The binder covered a surface of a universal stress protein from Weissella made up of the target's last β-strand, the loops near it, the start of the chain and one face of a neighbouring helix. The 64-residue minibinder laid its third strand alongside the target's strand and rested its first helix on the largely nonpolar patch next to it.

Target sequence: MYKHILVPVDGSDISKHIFDQAVEIGQYLNIDKMTLLYVYEEHVISTPDHGVIYDVNRRDLSMESAKKKLEELKATTKADFTIETVVVEGDPRSLIGEKYPEDEGVDLIVMGATGKGNLERLLLGSVAQHVAKHAEVDTFLVR

Starting binder: MKVELMISLIRKLLPNNPDIKIFEEIEEDEETGKKRIQDIIIVATGEDGKEFYIVYINLKREEQ

Here is the predicted structure of the unmutated complex.
Amino acid sequence: MYKHILVPVDGSDISKHIFDQAVEIGQYLNIDKMTLLYVYEEHVISTPDHGVIYDVNRRDLSMESAKKKLEELKATTKADFTIETVVVEGDPRSLIGEKYPEDEGVDLIVMGATGKGNLERLLLGSVAQHVAKHAEVDTFLVR
Amino acid sequence: MKVELMISLIRKLLPNNPDIKIFEEIEEDEETGKKRIQDIIIVATGEDGKEFYIVYINLKREEQ
């Protein structure tokens, strides 16, 4: 049925909870592989007159630090399937919802319903909304 | 079938009698007016309200 779960995490306080839920889901579904994915975002400022401006001074996490955190999450559990850690740079909406699943054969996305802290506790985060609307694979949102 | 599989999974994740609701997302072809179910959406809430899940099952892929 499902073979490859993608688990995007954003380094927020709930990443461990999301990962633990995803592992339980993957075990129940007897998957082959899980990919822990951190998308290293470009921080840009858009203006009506000037388009997109890349803000090099605002970063939540370095790519090295992100990879280390993913490896630390992986080390907290044992699973009957392969767990891979991946850091990519780009737009999380299109990468998580469209490009990565198509390129790598993902058939289920398991991700947090809200992003970056608890700001939208009862509402879907913008990445989750995009993924739910545009992904061609099934999506399992967790809180 | 996927819907039943996902409901069984949710009951394992939320063993204390979760509130489960199922919705169908319908897409209409604006040129022809034809309607089809694009997604099945399962919304499940734990008894204490702290955990919830939303599952989107994409039916376009299943047709192939």
């Amino acid at each position: 049925m499902y073979k490859h779960i993608l688990v995007p995490v954003d380094g927020s306080d709930i990443s461990k909870h999301i990962f633990d839920q995803a592992v339980e889901i993957g075990q129940y579904l007897n998957i082959d592989k899980m990919t822990l994915l951190y998308v290293y975002e470009e921080h840009v400022i858009s203006t009506p007159d000037h388009g997109v401006i890349y803000d090099v001074n605002r970063r939540d996490l370095s790519m090295e630090s992100a990879k280390k955190k993913l490896e630390e999450l992986k080390a907290t559990t044992k699973a009957d399937f392969t767990i891979e850690t991946v850091v990519v740079e780009g737009d999380p909406r299109s990468l998580i919802g469209e490009k990565y699943p198509e390129d790598e054969g993902v058939d289920l996305i398991v991700m947090g319903a809200t992003g970056k802290g608890n700001l939208e506790r009862l509402l879907l985060g913008s990445v989750a909304q995009h993924v739910a609307k545009h992904a061609e694979v099934d999506t399992f949102l967790v809180r | 079938m996927k819907v039943e599989l996902m409901i069984s999974l949710i009951r394992k994740l939320l063993p204390n009698n979760p509130d489960i609701k199922i919705f169908e997302e319908i897409e209409e072809d604006e040129e022809t007016g034809k309607k089809r179910i694009q997604d099945i959406i399962i919304v499940a809430t734990g008894e204490d309200g702290k955990e919830f899940y939303i599952v989107y099952i994409n039916l376009k892929r299943e047709e192939q």

All structures and binding effects described here were computed, and none was measured. Every mutation was in the binder, and each mutant was made from and compared with the reference, the best design up to that point.

## Mutant 1: D39N, N58K

D39N with N58K came out ahead in the prediction and became the reference. In the binder's third strand, N58 had hydrogen-bonded to the backbone of target A135 and E136. The longer K58 reached the backbone of A132 and A135 instead, packed against V137 and kept the main-chain bond to D138. Lysine may suit the exposed carbonyls where this target helix ends. Position 39, in the second strand, had no lasting target contact, but its contribution could not be excluded.

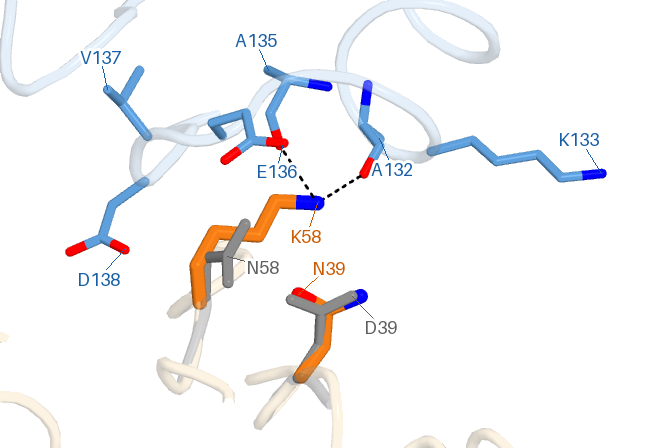
N58K and D39N near target A132, A135 and D138, with old side chains in gray, new ones in orange and target residues in blue. These views use one predicted model apiece and draw its polar contacts as dashes; the description keeps to bonds found in a majority of the models.

## Mutant 2: V55G

V55G was predicted to be very harmful. Valine in the binder's third strand had packed against target F140, which glycine hardly reached, and the binder's helix lost contacts with target M1, Y2 and L108. A new salt bridge from binder E25 to target K133 did not compensate. Glycine probably both left a cavity and loosened the strand.

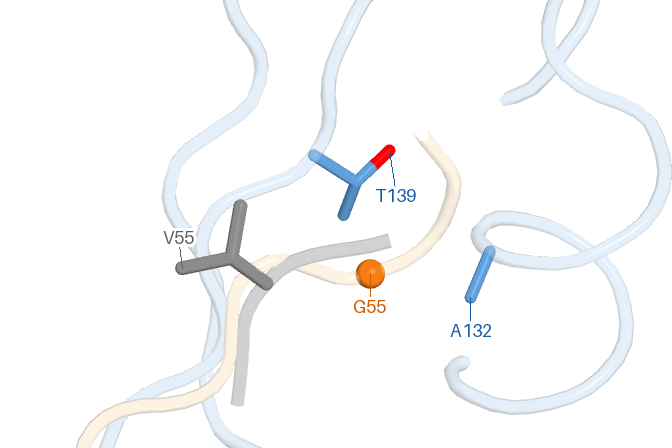
V55G near target A132 and T139, with the old binder overlaid on the new pose.

## Mutant 3: K12M, L13M, K50Y

Together, K12M, L13M and K50Y were predicted to be harmless. On the binder's helix, M12 lay against target Y28 as lysine had, while M13 kept target E24 and I25 and exchanged F140 for Q21. Loop position 50 only grazed target R143 in either form. Flexible methionines apparently filled much the same space.

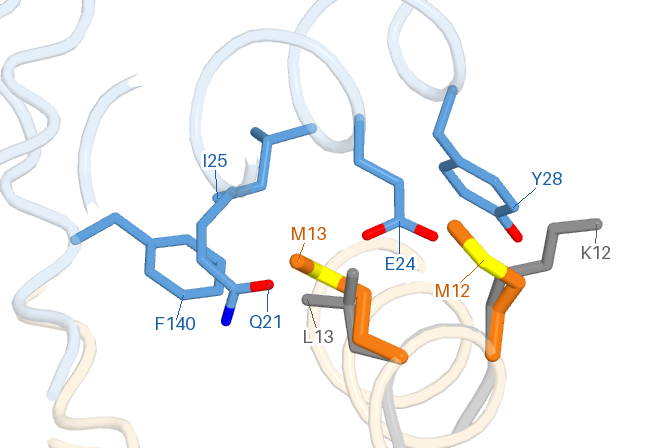
L13M and K12M beside target Q21, E24, I25, Y28 and F140.

## Mutant 4: G49D

G49D left the prediction about level. The loop glycine had scarcely met the target, whereas aspartate formed a salt bridge with target R121 and a main-chain hydrogen bond to R143. The added contacts brought no evident benefit, perhaps because an exposed ion pair barely repays the loss of bound water.

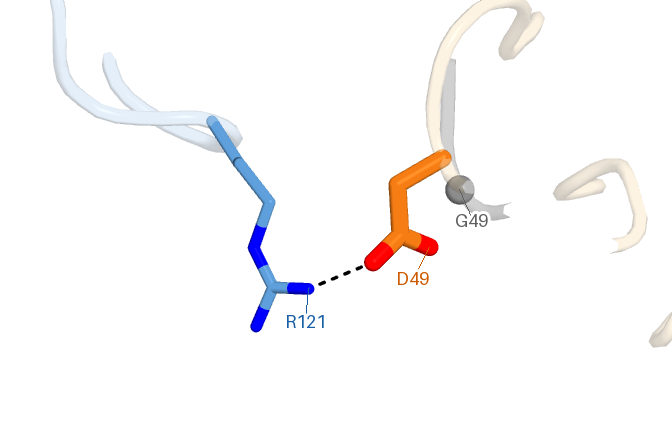
G49D beside target R121.

## Mutant 5: Y53S, K58Y

The mutant carrying Y53S and K58Y came out far behind in the prediction. In the binder's third strand, serine gave up Y53's hydrogen bond to target Q21 and its packing on F140 and V142, while Y58 lost the lysine's bonds to the target backbone. The binder moved: its residues 54, 56 and 58 now paired with target R143, L141 and T139, suggesting that the strand had slipped by two residues. Either mutation could have caused this.

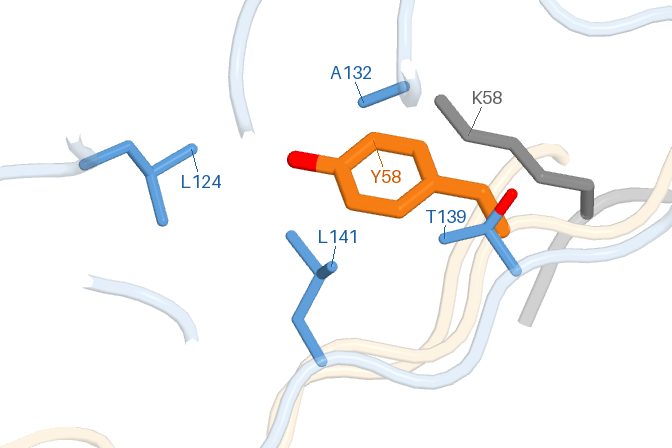
K58Y near target A132, T139 and L141, with the old binder overlaid on the new pose.

## Mutant 6: K2R, Y53L

K2R plus Y53L was harmless in the prediction. At the start of the binder's helix, arginine preserved the salt bridge to target D138 but not the packing on M1 and Y2. L53 lost target Q21 yet still covered F140 and V142, so nonpolar bulk there seemed to matter more than the tyrosine's hydrogen bond.

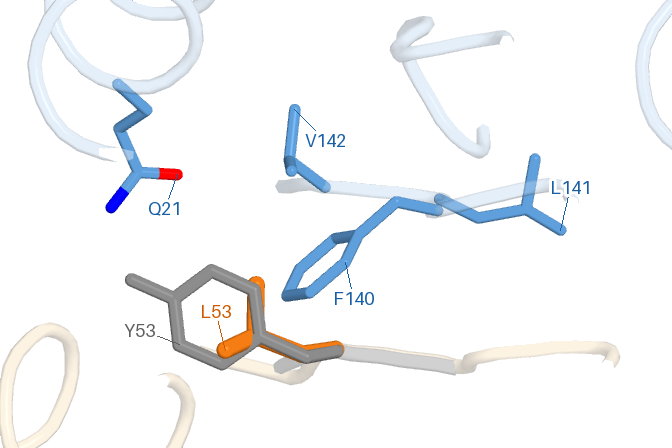
Y53L beside target Q21, F140 and V142.

## Mutant 7: K2W, S8V, Y56N

The combination of K2W, S8V and Y56N was predicted to do great harm. Tryptophan packed on target M1 and Y2 but could not form the salt bridge to D138. In the third strand, N56 stayed paired with target T139 and replaced the ring's packing on A132 with a hydrogen bond to its backbone. Helix position 8 only brushed target Y28 before and after. The lost charge and the lost ring were both plausible causes.

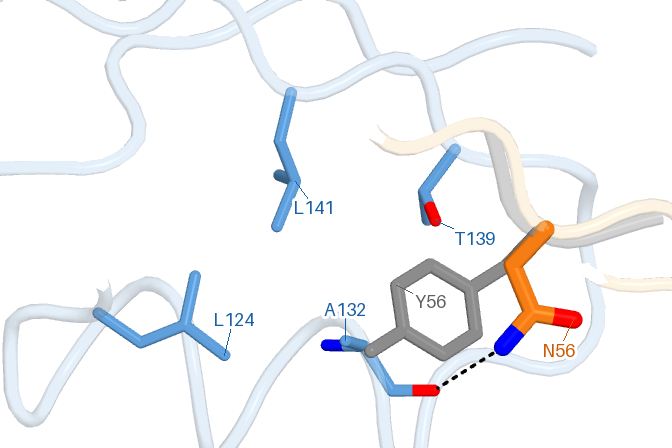
Y56N among target L124, A132, T139 and L141.

## Mutant 8: P15G, E47A, Y53F

P15G, E47A and Y53F made little difference to the prediction. Neither loop position had a persistent target contact. F53 could not hydrogen-bond to target Q21 but still packed on Q21, F140 and V142, again suggesting that the hydroxyl was dispensable.

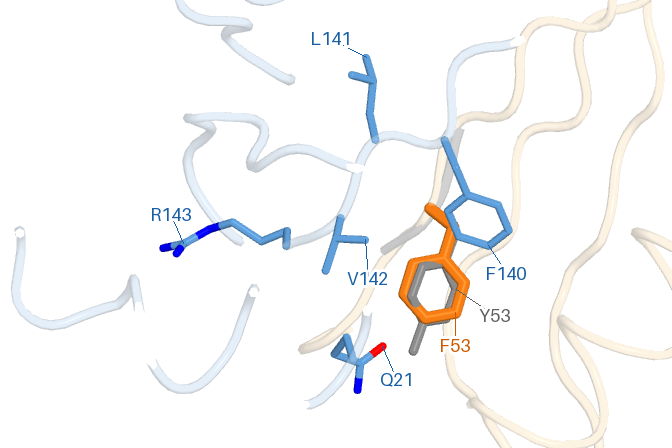
Y53F beside target Q21, F140 and V142.

## Mutant 9: K58A

On its own, K58A fell far behind in the prediction. Alanine touched target A132 but could not replace the lysine's hydrogen bonds to the backbone of A132 and A135. The strand slipped as in mutant 5, and binder F52 lost its pairing with target R143. A polar side chain at 58 probably helped fix the strand's register.

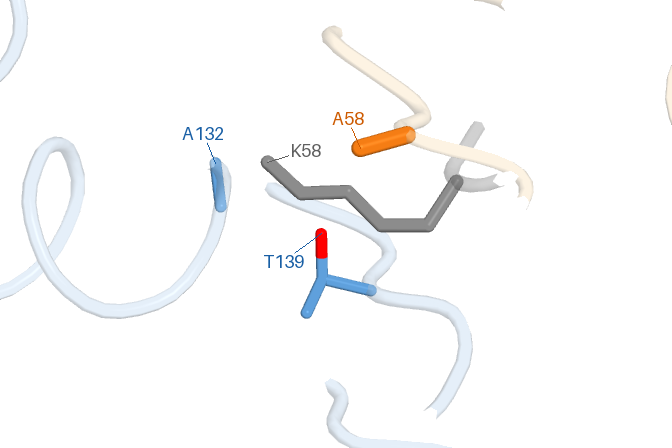
K58A near target A132 and T139, with the old binder overlaid on the new pose.

## Mutant 10: L9V, K12Q

The helix mutations L9V and K12Q were predicted to be harmless. Valine retained the leucine's contacts with target I25, Y28, L29 and F140, and glutamine still lay against Y28, which gained a hydrogen bond from binder S8. A somewhat smaller aliphatic residue appeared to serve this greasy patch equally well.

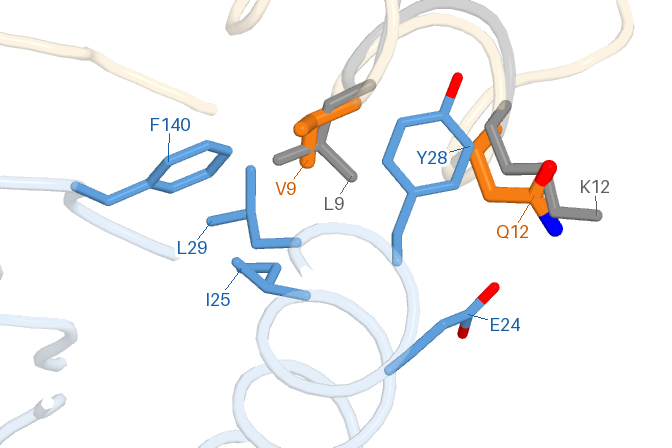
L9V and K12Q facing target I25, Y28, L29 and F140.

## Mutant 11: I10A, L13F

With I10A and L13F, the prediction stayed about even. On the binder's helix, I10 had only skimmed target F140, so alanine gave up little. F13 kept target E24 but traded I25 and F140 for Y28, suggesting room at this edge for a ring to settle differently.

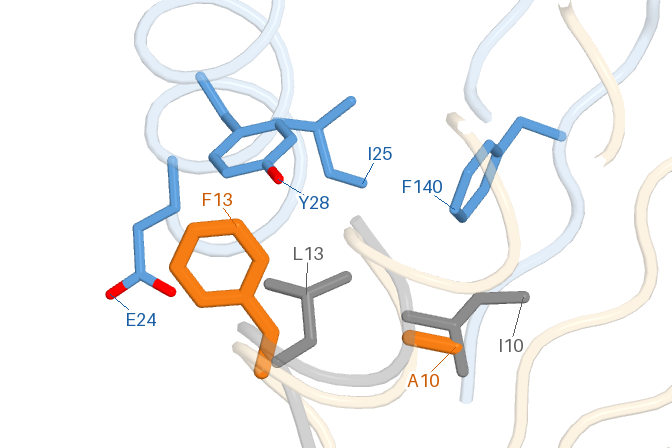
L13F and I10A near target E24, I25, Y28 and F140.

## Mutant 12: K2V, L9F

K2V with L9F was predicted to be strongly harmful. V2 kept target M1 and Y2 but lost the salt bridge to D138. F9 exchanged target L29 for E24, while binder K12 came off target Y28 and binder L13 came off E24 and I25. The ring may have propped the helix away from the target, though the missing charge could also explain the result.

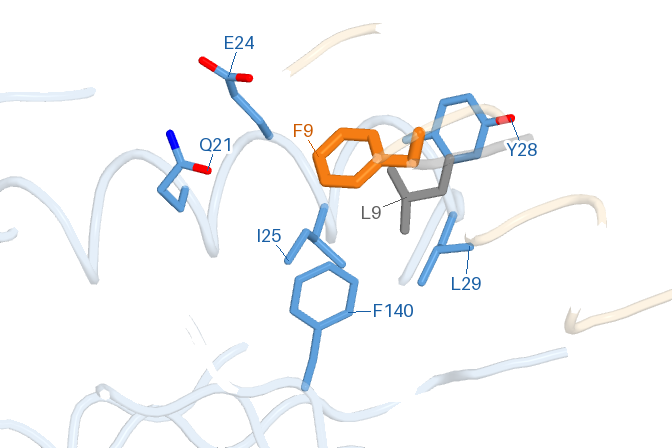
L9F among target E24, I25, Y28, L29 and F140.

## Mutant 13: K2R, L9A

K2R with L9A neither helped nor harmed in the prediction. R2 held the salt bridge to target D138. Of the leucine's partners, A9 kept only target Y28, but binder S8 and I10 gained contacts with target Y28 and F140. These neighbours may have made up for the smaller side chain.

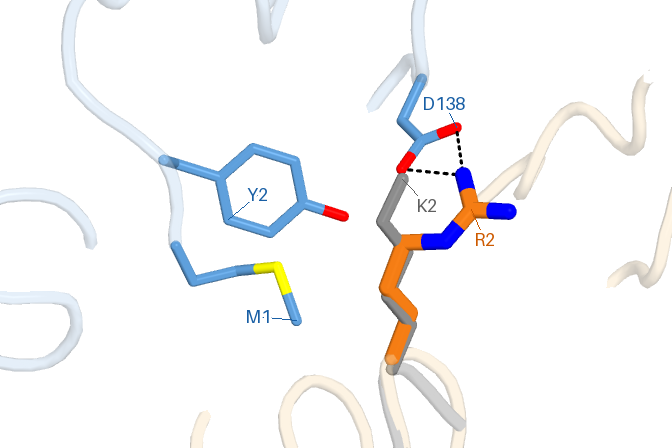
K2R beside target M1, Y2 and D138.

## Mutant 14: L13Y, K50H, Y53E

The trio of L13Y, K50H and Y53E came out behind in the prediction. Y13 hydrogen-bonded to the backbone of target E24 but left I25 and F140, and H50 remained peripheral. E53 kept target F140 while losing Q21 and V142. A carboxylate on that nonpolar surface was a likely liability, although this mutant did not isolate it.

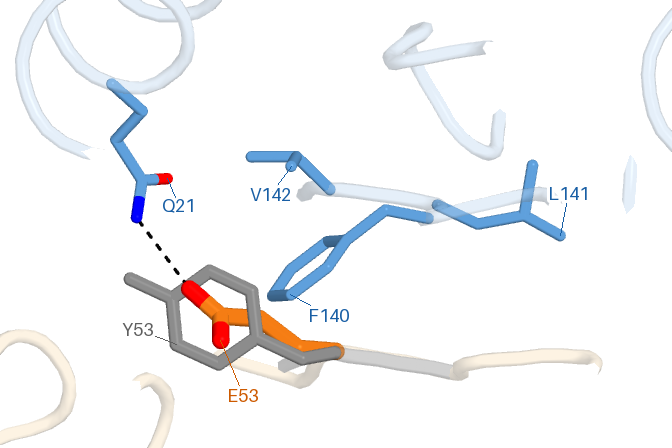
Y53E beside target Q21, F140 and V142.

## Mutant 15: K58L

K58L was very harmful in the prediction. Leucine packed on target A132 without the lysine's hydrogen bonds, the pose changed, and binder F52 again came unpaired from target R143. New contacts from binder K60 to target E136 and V137 did not make up for this. Since leucine fared like alanine, position 58 seemed to need a suitably placed hydrogen-bond donor more than bulk.

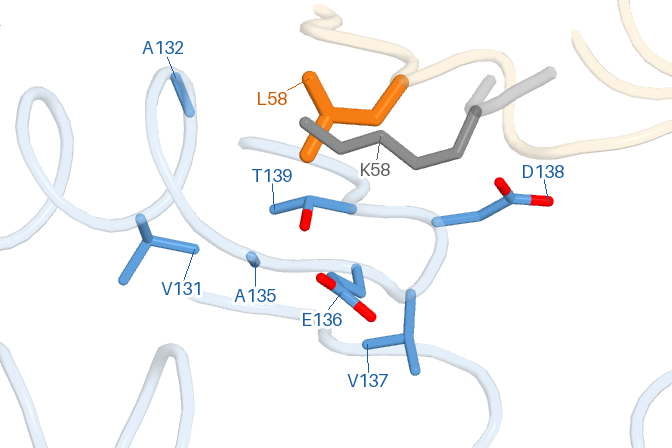
K58L near target A132, A135, V137 and D138.

## Mutant 16: Y53E

Y53E alone landed far behind in the prediction. Glutamate left the tyrosine's site on target Q21, F140 and V142 for R121 and L122, and the strand slipped again. As leucine and phenylalanine had been tolerated, the site probably required nonpolar cover. The contacts did not show why mutant 14, which shared this mutation, suffered less.

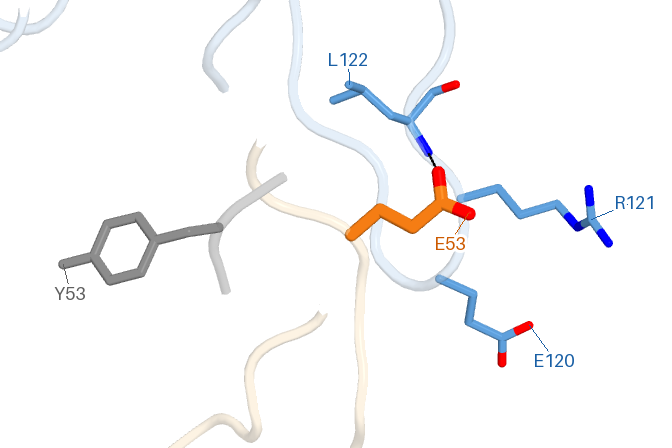
Y53E near target E120, R121 and L122, with the old binder overlaid on the new pose.

## Mutant 17: F52M

F52M was predicted to be helpful, and this mutant became the reference. At the start of the binder's third strand, methionine kept both the backbone pairing and the packing with target R143. The difference appeared nearby, where binder K50 gained contacts with target N118, E120 and R143. The slimmer, more flexible side chain may have let the binder's loop settle closer.

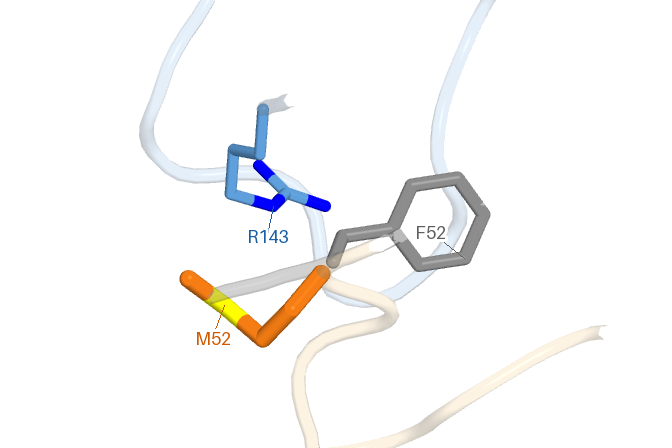
F52M beside target R143.

## Mutant 18: G49E, E51R, Y53D

G49E, E51R and Y53D together were predicted to be severely harmful. Loop residue E49 found no stable partner. E51 had hydrogen-bonded to target E120, L122 and R143 and packed on R121, whereas R51 barely reached R143. D53 lost the tyrosine's site, and the strand slipped. Repulsion from the target's arginines may have contributed, but an acid at 53 had already been damaging alone.

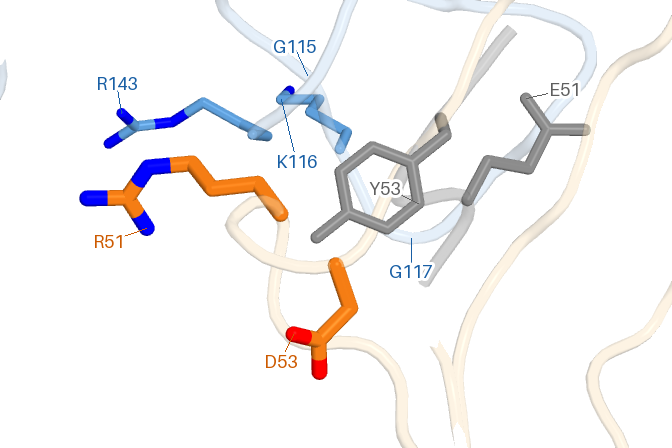
E51R and Y53D near target K116, G117 and R143, with the old binder overlaid on the new pose.

## Mutant 19: K2R, K12Y, Q38R

The mutant with K2R, K12Y and Q38R came out ahead in the prediction and became the reference. R2 kept target M1 and the D138 salt bridge, though not Y2. Y12 added target E24 to the existing Y28 contact. In the second strand, Q38 had hardly reached target K133, while the longer R38 hydrogen-bonded to its backbone. K2R had appeared in two neutral mutants, so the other mutations were likelier sources of the gain, but neither was tested alone.

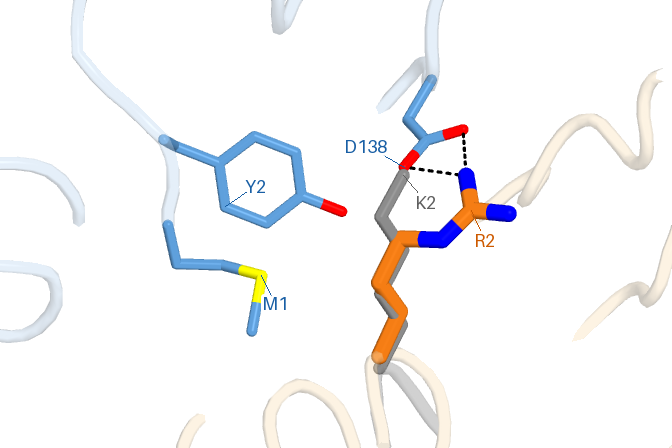
K2R beside target M1, Y2 and D138.

## The best design and what the target favored

Mutant 19 was the best overall, carrying K2R, K12Y, Q38R, D39N, F52M and N58K. It came out far ahead of the starting binder in the prediction, with a confidently modelled interface.

Final binder: MRVELMISLIRYLLPNNPDIKIFEEIEEDEETGKKRIRNIIIVATGEDGKEMYIVYIKLKREEQ

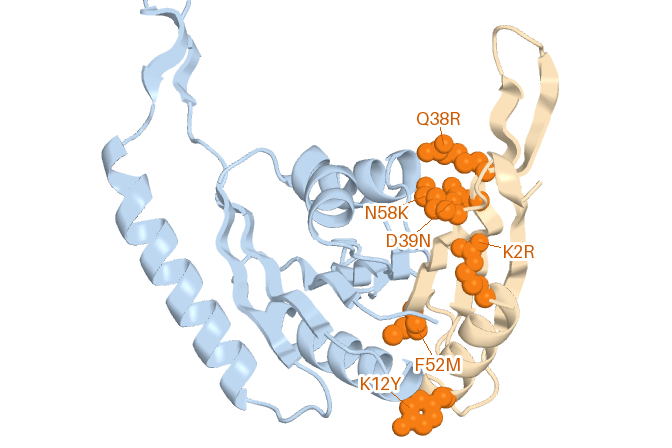
The final complex, with the target in pale blue, the binder in pale orange and side chains that differ from the start as orange spheres.

The predictions favored a binder whose residues 52 to 58 stayed in register along target D138 to R143. That meant tyrosine, phenylalanine or leucine at 53 over target F140 and V142, valine at 55 against F140, and lysine at 58 bonding to the backbone of target A132 and A135. Methionine was preferred to phenylalanine at 52. Tyrosine at 56 and glutamate at 51 looked worth keeping, though each was only replaced alongside other mutations.

On the binder's helix, the predictions favored lysine or arginine at 2, facing target D138, and a small or medium aliphatic residue at 9. Positions 12 and 13 accepted several side chains, and tyrosine at 12 and arginine at 38 were helpful as part of a set. The clearest things to avoid were an acid at 53, glycine at 55, and alanine or leucine at 58. Serine at 53, tyrosine at 58, phenylalanine at 9 and an uncharged residue at 2 were also suspect, having appeared only in combinations predicted to be very harmful.